# Reading the interface between a minibinder and an archaeal exosome protein

The target, an exosome protein from Archaea: MKYAHTIQITVFATPEEQGEVEKTLIALLDFDPQEEKLAIQHESALGVEKEKIMILRMVFNKERHTSGFLNHLLEKLGPDQKELLCEQAESRLDEELHFFIRLHKSKLLEGEYLITDSGNCYHINITLAVYPHKRAVALALLHKLFK

The starting design, a 77-residue minibinder: MEEEEEFELFAKRYNEDGKPRYVAEIPSDFFSDIDYNDKFKELLDKAEEIEKLPNGTVRIVFRDKEIFKQFVKFYFE

Predicted starting complex, target first:
């Protein structure tokens, strides 16, 4: 069953940590992106001291990928993190029914799925697939998924 | 001035009057979910300018260096 139209994941990395950050991005997925012919987008940028910052981004929209990712995430999140997402569902859901999750970058590199409010994160944007396309239906789905 | 310079997420610029401005250009996706983050909203309320750019980023300009530093720390701490 398809719960999301599109999932986008974005993360910042220094050049030194890029390999580990990319490996961890792939580990978030329940599929091999290369085998599925999906690209991880790489973009470089400069910080205030002209230091190099890498931006890694991935977008996917096929049911096997979006369902695989969500099932994997639900398996890895502890009950306390799921409860937090339920408590914050209203605030994490925008007017277009995008649901946002930020996973703590350093903790995820260590294998711990921890919700953070920081921009130093794996930023996950989930475009929910609900019918009818109403906020109340989306909230009901989120409470079902994260309970 | 080089046309092919790398994208600057965070930069110090000087306006026509020679005064410094502190500029962030953030992918719009990161910007879309800040409505639930009260601290981030407080920082944005102190911005001089906020503009969506055609390249898919949001440009935020701060006059205050200390507010800008807090904004940068949000992405690295």
């Amino acid at each position: 069953m398809k719960y999301a139209h599109t999932i986008q994941i974005t993360v910042f990395a220094t050049p030194e940590e890029q390999g580990e950050v990319e490996k961890t991005l792939i580990a978030l997925l329940d599929f091999d992106p290369q085998e599925e012919k999906l690209a991880i987008q790489h973009e470089s940028a400069l910080g205030v001291e002209k230091e190099k910052i890498m931006i890694l981004r991935m977008v996917f929209n096929k049911e096997r990928h979006t369902s695989g990712f969500l099932n994997h995430l639900l398996e890895k999140l502890g009950p306390d993190q799921k409860e937090l997402l339920c408590e914050q569902a209203e605030s994490r859901l925008d007017e277009e029914l995008h649901f946002f999750i930020r996973l703590h970058k350093s903790k995820l590199l260590e294998g711990e799925y921890l919700i953070t409010d920081s921009g130093n994160c794996y930023h996950i944007n989930i475009t929910l697939a609900v019918y009818p396309h109403k906020r109340a239906v989306a909230l009901a789905l989120l409470h079902k998924l994260f309970k | 001035m080089e046309e092919e310079e790398e994208f600057e997420l965070f930069a110090k610029r000087y306006n026509e009057d020679g005064k410094p401005r502190y500029v962030a250009e953030i992918p719009s996706d990161f910007f879309s979910d800040i409505d639930y983050n009260d601290k981030f909203k407080e920082l944005l309320d102190k911005a001089e300018e906020i503009e969506k750019l055609p390249n898919g980023t949001v440009r935020i300009v701060f006059r205050d260096k200390e507010i800008f530093k807090q904004f940068v720390k949000f992405y690295f701490e």

The site lies mostly on the target's strands. It offers a backbone edge at Leu46, a hydrophobic patch around Phe12, Ile53 and Ile55, positive charges at Lys50, Arg57 and Arg102, and a loop from Asp117 to Asn120. The binder meets it mainly with an N-terminal stretch and its first and third helices.

Every structure and outcome here is a computational prediction about the interface, and none has been measured. Each candidate is made from the best design so far and compared with it.

## L9F

Binder Leu9, in the N-terminal loop, rests against the target's Phe12, Ala45 and Ile53 and pairs its backbone with Leu46. What happens when it becomes phenylalanine?

The candidate ranks worse and is set aside. It cannot be placed reliably on the target, so its contacts are unknown, but a rigid ring may fit this patch less well than leucine does.

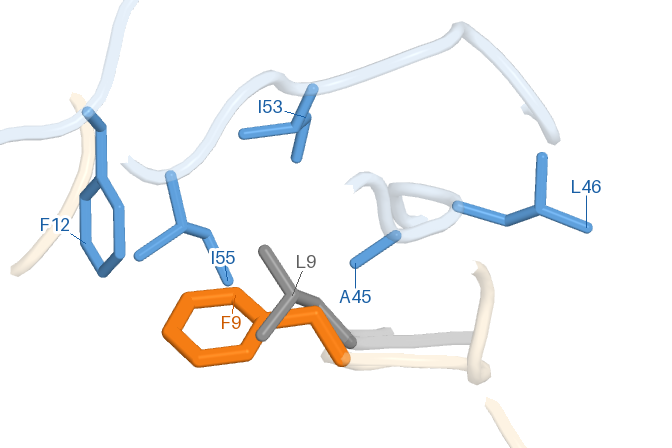
L9F beside target Phe12, Ala45 and Ile53, with the old side chain gray, the new one orange and target residues blue. Each close-up shows one of several predicted models, with close polar atoms joined by dashes; the text counts only contacts that most of the models share.

## E77Q

The binder's last residue, Glu77, only grazes the target's Ser118 and Asn120. How does glutamine, similar in shape but uncharged, compare?

It is predicted to impair binding, so Glu77 stays. The modelled complex is uncertain, and such faint original contacts do not explain the loss.

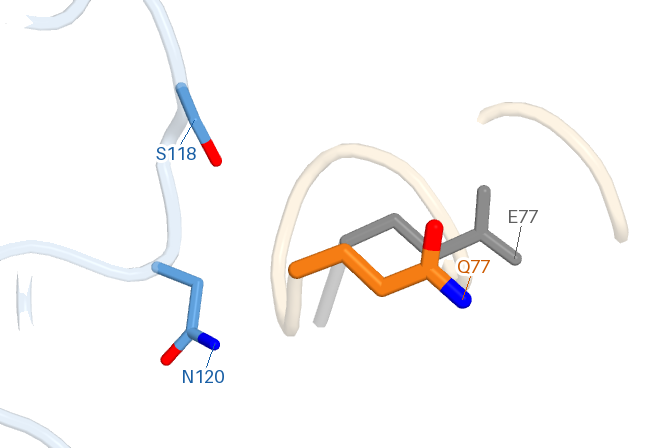
E77Q with target Ser118 and Asn120.

## F7W + L9I

Binder Phe7 lies against the target's Ala45, while binder Leu9 touches target Phe12, Ala45 and Ile53. What comes of enlarging the ring and moving the leucine's branch point?

The ranking is about the same, and neither swap is kept. Trp7 reaches target Ile55, but Ile9 loses target Ile53, and binder Phe10 no longer leans on target Val48. Gains and losses may cancel, while both swapped residues keep their backbone bonds to target Leu46.

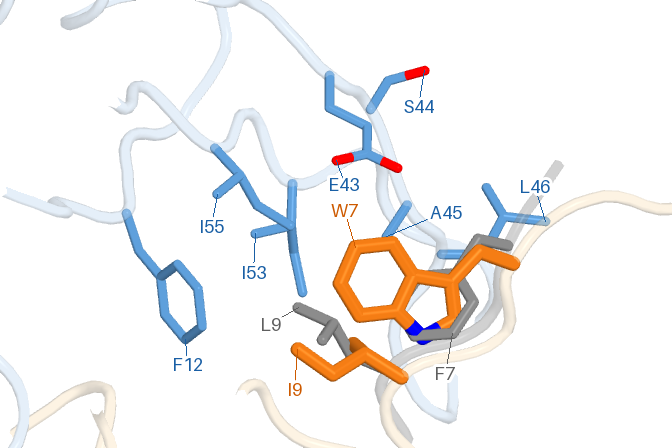
F7W and L9I among target Phe12, Ala45, Leu46, Ile53 and Ile55.

## Y36D + F76V

In a binder loop, Tyr36 sits against the target's Ser91 and Arg92 and hydrogen-bonds to its Arg102. In the binder's third helix, Phe76 touches target Ile53. What if both rings become small side chains?

This candidate ranks worse and is dropped, with no dependable model of its complex. Lost aromatic surface is a plausible cause, though either swap could be responsible.

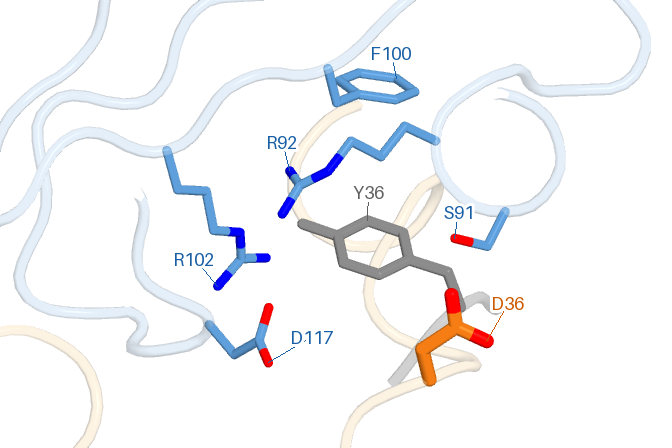
Y36D near target Ser91, Arg92 and Arg102.

## F7Y + F74Y

Binder Phe7 touches target Ala45, and binder Phe74, in the third helix, lies along target Ser118 and Gly119, bonding to that loop through its backbone. What does adding a hydroxyl to each ring do?

The pair is predicted to improve binding and is carried forward. Tyr7 adds contact with target Glu43 and Ile55, and Tyr74 gains hydrogen bonds to the target's Arg102 and Asp117 backbone, although binder Tyr36 slips off target Arg92. Tyrosine probably suits position 74 because it keeps the ring's fit and finds polar partners, but the two contributions cannot be separated.

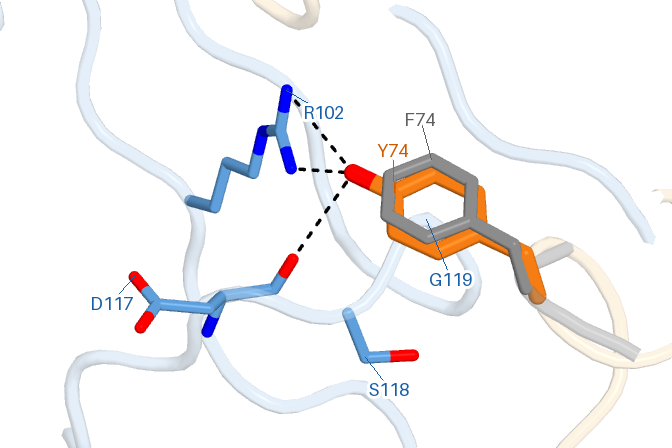
F74Y with target Arg102, Asp117, Ser118 and Gly119.

## E8I + F76Y

Binder Glu8 touches target Leu46 and forms a salt bridge with target Lys50, while binder Phe76 now contacts the target's Phe12 and Ile53. How does the design fare with the first made hydrophobic and the second more polar?

It ranks far worse, and both swaps are discarded. Its placement is unreliable, but isoleucine cannot form the salt bridge, and a hydroxyl may be costly to bury in the hydrophobic patch.

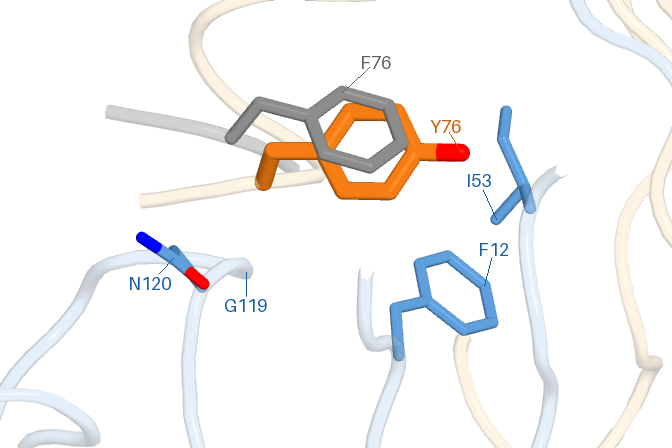
F76Y laid onto the earlier design's pose, near target Phe12, Ile53 and Asn120.

## E8D + D29E

Binder Glu8 still meets target Leu46 and Lys50, and Asp29, in the binder's first helix, hydrogen-bonds to target Gln8 and Thr10. What follows from shortening one acid and lengthening the other?

The candidate ranks better and becomes the best design so far. Asp8 lets go of target Leu46 but keeps its salt bridge. Glu29 retains both hydrogen bonds, settles against target Thr10, and gains a salt bridge to target Arg57 and a backbone hydrogen bond to target His123. Aspartate reached that arginine in the starting design, so the extra carbon may simply make the pairing easier to hold.

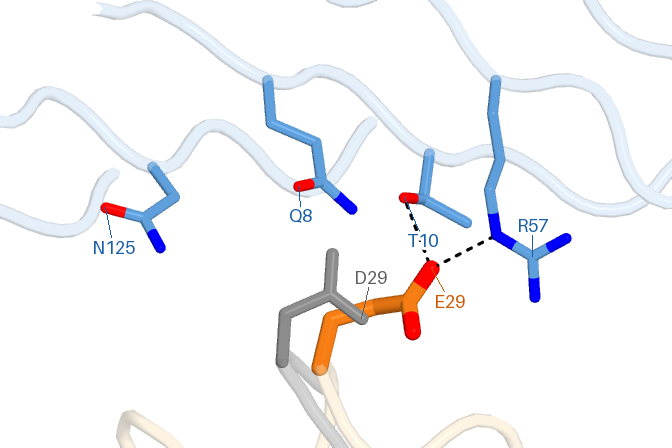
D29E with target Gln8, Thr10 and Arg57.

## D8E + F30L

Binder Asp8 pairs with target Lys50. Phe30, in the binder's first helix, covers the target's Thr10, Phe12 and His123, and its backbone bonds to target Arg102. What if glutamate returns and the ring becomes leucine?

Predicted binding is essentially unchanged, so Asp8 and Phe30 remain. Glu8 regains target Leu46, and Leu30 covers the same surface without the backbone bond, while binder Glu29 loses some contact. Either acid seems workable at position 8, although opposing effects could be hidden here.

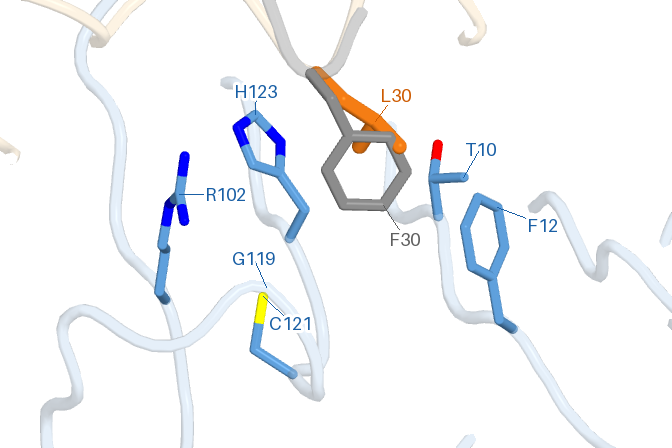
F30L beside target Thr10, Phe12, Arg102 and His123.

## Y75F

Tyr75, in the binder's third helix, rests on the target's Phe12 and Gly119. What is the effect of removing its hydroxyl?

This swap ranks better and is kept. Phe75 touches the same residues, so its contacts do not explain the gain directly. The hydroxyl had no evident partner on the target, and removing it may spare the cost of pulling a polar group out of water.

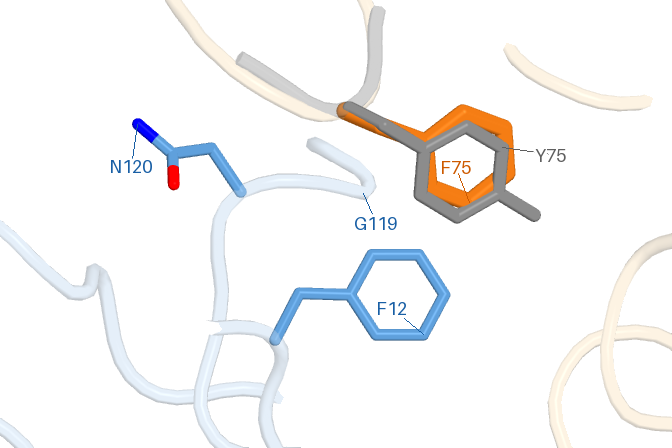
Y75F with target Phe12, Gly119 and Asn120.

## K12R

Lys12, in the binder's first strand, makes no lasting contact with the target. Where does arginine, with the same charge, leave the design?

It ranks worse, so lysine stays. Binder Arg12 finds no steady partner either, while binder Phe10 shifts from target Val48 to Gly47. The effect may be indirect, and its cause is unclear.

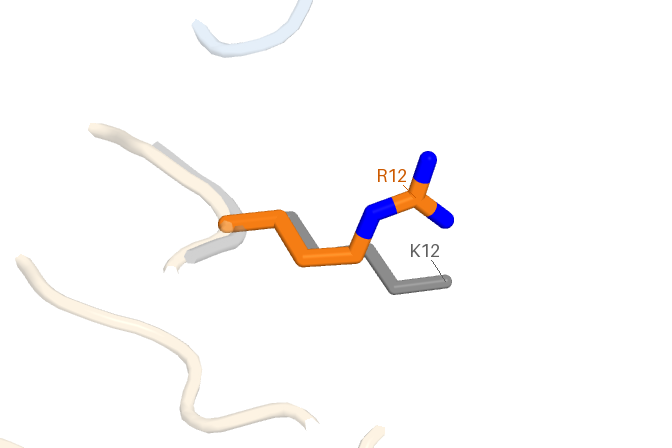
K12R, with no target residue close enough to be drawn.

## E77K

Binder Glu77 now just brushes target Asn120. What does reversing its charge do?

The swap is predicted to impair binding severely and is rejected. No trustworthy arrangement of the complex emerges. Taken with the glutamine result, this suggests that the negative charge matters, perhaps through longer-range attraction or the binder's own fold.

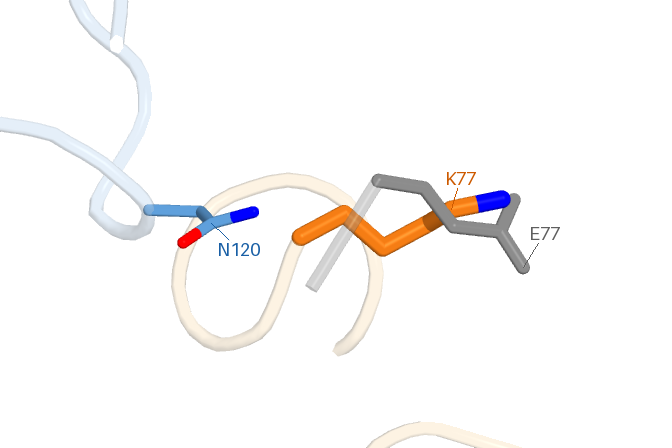
E77K beside target Asn120.

## F30W

Binder Phe30 currently lies against target Phe12 and His123. How does the larger ring of tryptophan compare?

The two rank about level, and phenylalanine is retained. Trp30 adds contact with target Thr10 and Cys121 and a hydrogen bond to the backbone of target Gly119. The cost of fitting the extra bulk may offset these gains, so more contact need not mean a better design.

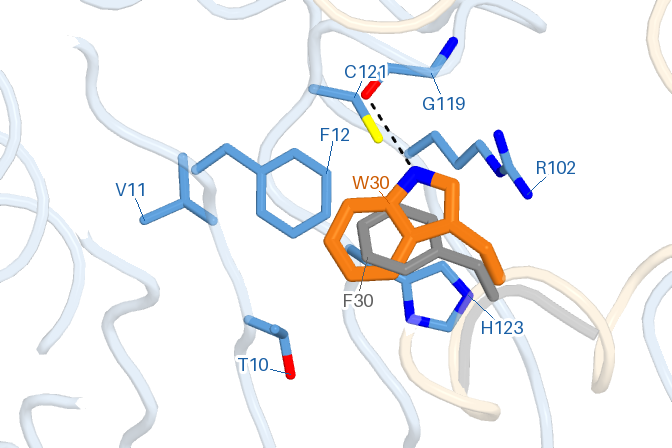
F30W among target Thr10, Phe12, Gly119, Cys121 and His123.

## F10L + E29S

Phe10, in the binder's first strand, leans on target Val48 and pairs its backbone with target Leu46. Binder Glu29 engages the target's Thr10, Arg57 and His123. What happens when both shrink?

The candidate ranks far worse and goes no further. Its position on the target is too uncertain to read contacts from. Serine lacks the charge and reach for the salt bridge, a likely cause, though losing the ring may also count.

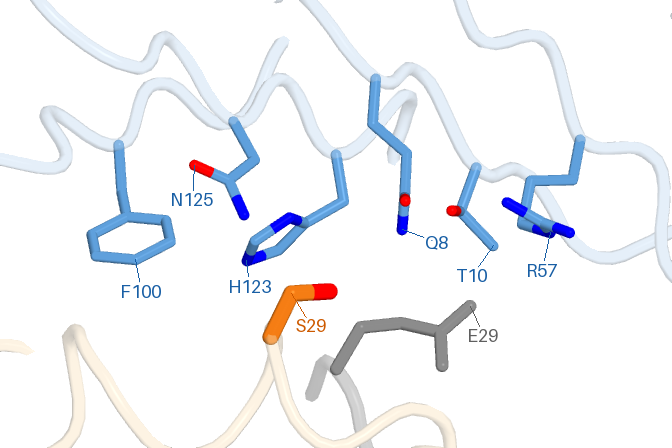
E29S near target Gln8, Thr10, Arg57 and His123.

## E29Q + F30M

Binder Glu29 bonds to target Thr10, Arg57 and His123, and its neighbor Phe30 covers target Phe12 and His123. How do a neutral amide and a flexible hydrophobic chain serve in their places?

Predicted binding is greatly impaired, and neither is adopted. Met30 preserves the ring's contacts, but Gln29 merely touches target Gln8, its salt bridge and hydrogen bonds gone. Since position 30 has accepted other hydrophobic residues, the lost charge is the likelier cause.

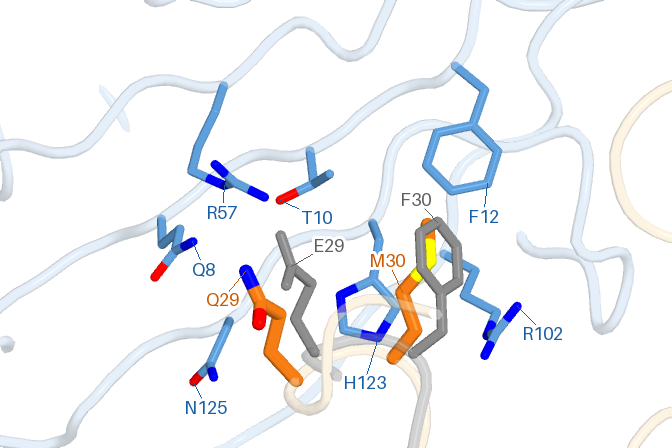
E29Q and F30M with target Gln8, Thr10, Phe12, Arg57 and His123.

## Y7F + Y74F

Binder Tyr7 lies on target Ala45 and Ile55, and binder Tyr74 hydrogen-bonds to the target's Arg102 and Asp117 backbone. With other positions since changed, what does removing both hydroxyls do?

The result ranks far worse, so both tyrosines stay. Phe7 keeps its neighbors and adds target Glu43, whereas Phe74 remains against the loop but loses both side-chain hydrogen bonds. That points toward position 74, although the swaps again come as a pair.

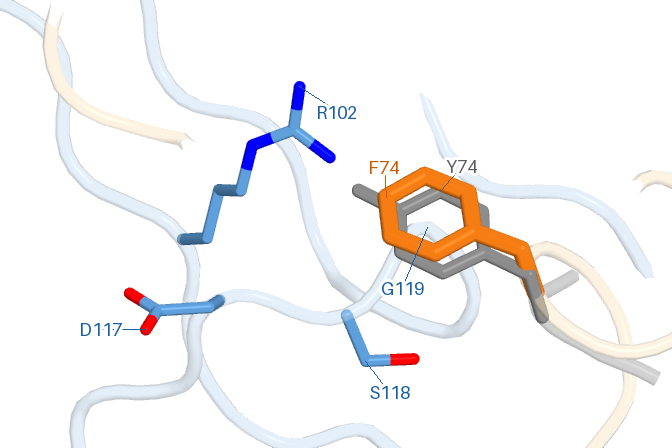
Y74F beside target Arg102 and Asp117 to Gly119.

## Y36W + Y74W

Binder Tyr36 meets target Ser91 and Arg92, while binder Tyr74 links target Arg102 with the Asp117 loop. How does tryptophan fare at both positions?

It ranks far worse and is not kept, and the complex cannot be modelled with confidence. Tryptophan is bulkier and cannot both donate and accept hydrogen bonds as a hydroxyl does, so crowding or lost bonding could be responsible.

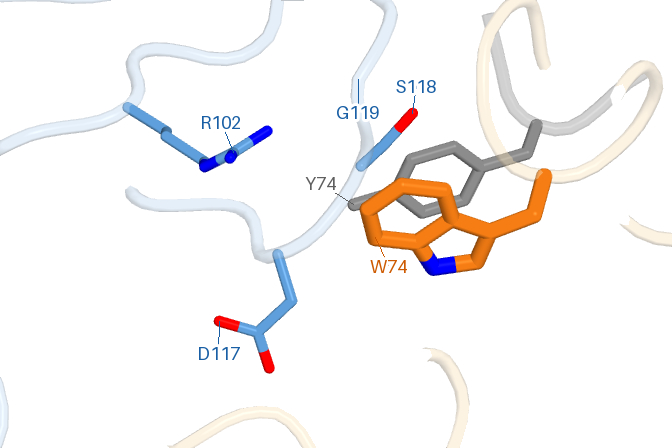
Y74W with target Arg102, Asp117, Ser118 and Gly119.

## What the target asks of a binder

The best design overall carries F7Y + E8D + D29E + F74Y + Y75F. It ranks far better than the start, and its interface is predicted with confidence.

Its sequence: MEEEEEYDLFAKRYNEDGKPRYVAEIPSEFFSDIDYNDKFKELLDKAEEIEKLPNGTVRIVFRDKEIFKQFVKYFFE

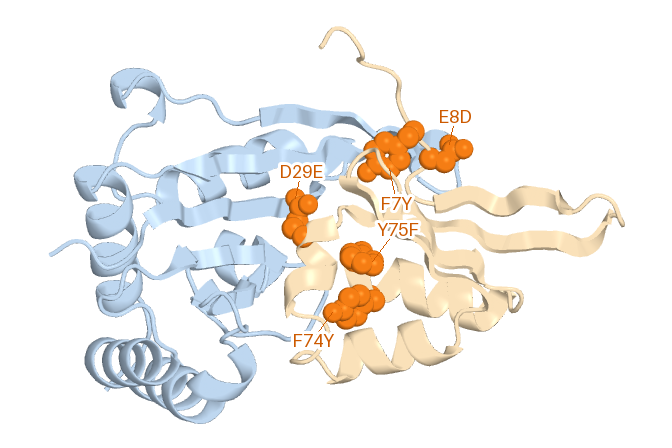
The final complex, with the target pale blue, the binder pale orange and side chains that differ from the start as orange spheres.

Along the target's strand edge, the predictions favor backbone pairing with Leu46, supported by an aromatic ring at binder position 7, an acid at 8 facing target Lys50, and leucine rather than phenylalanine at 9. In the binder's first helix, they favor glutamate at 29 to reach target Arg57 and a hydrophobic residue at 30, where size seems flexible. Binder Asp33 also pairs with target Arg102, though no swap tests it.

In the third helix, they favor hydroxyls where partners await: tyrosine at 74 for the target's Arg102 and Asp117 backbone, but phenylalanine at 75, and probably 76, against target Phe12.

They disfavor neutralizing or reversing the charge at binder position 77 and placing arginine at 12. Paired swaps also warn, less specifically, against removing the acids at 8 and 29, shrinking the rings at 10, 36 and 76, or putting tryptophan at 36 and 74.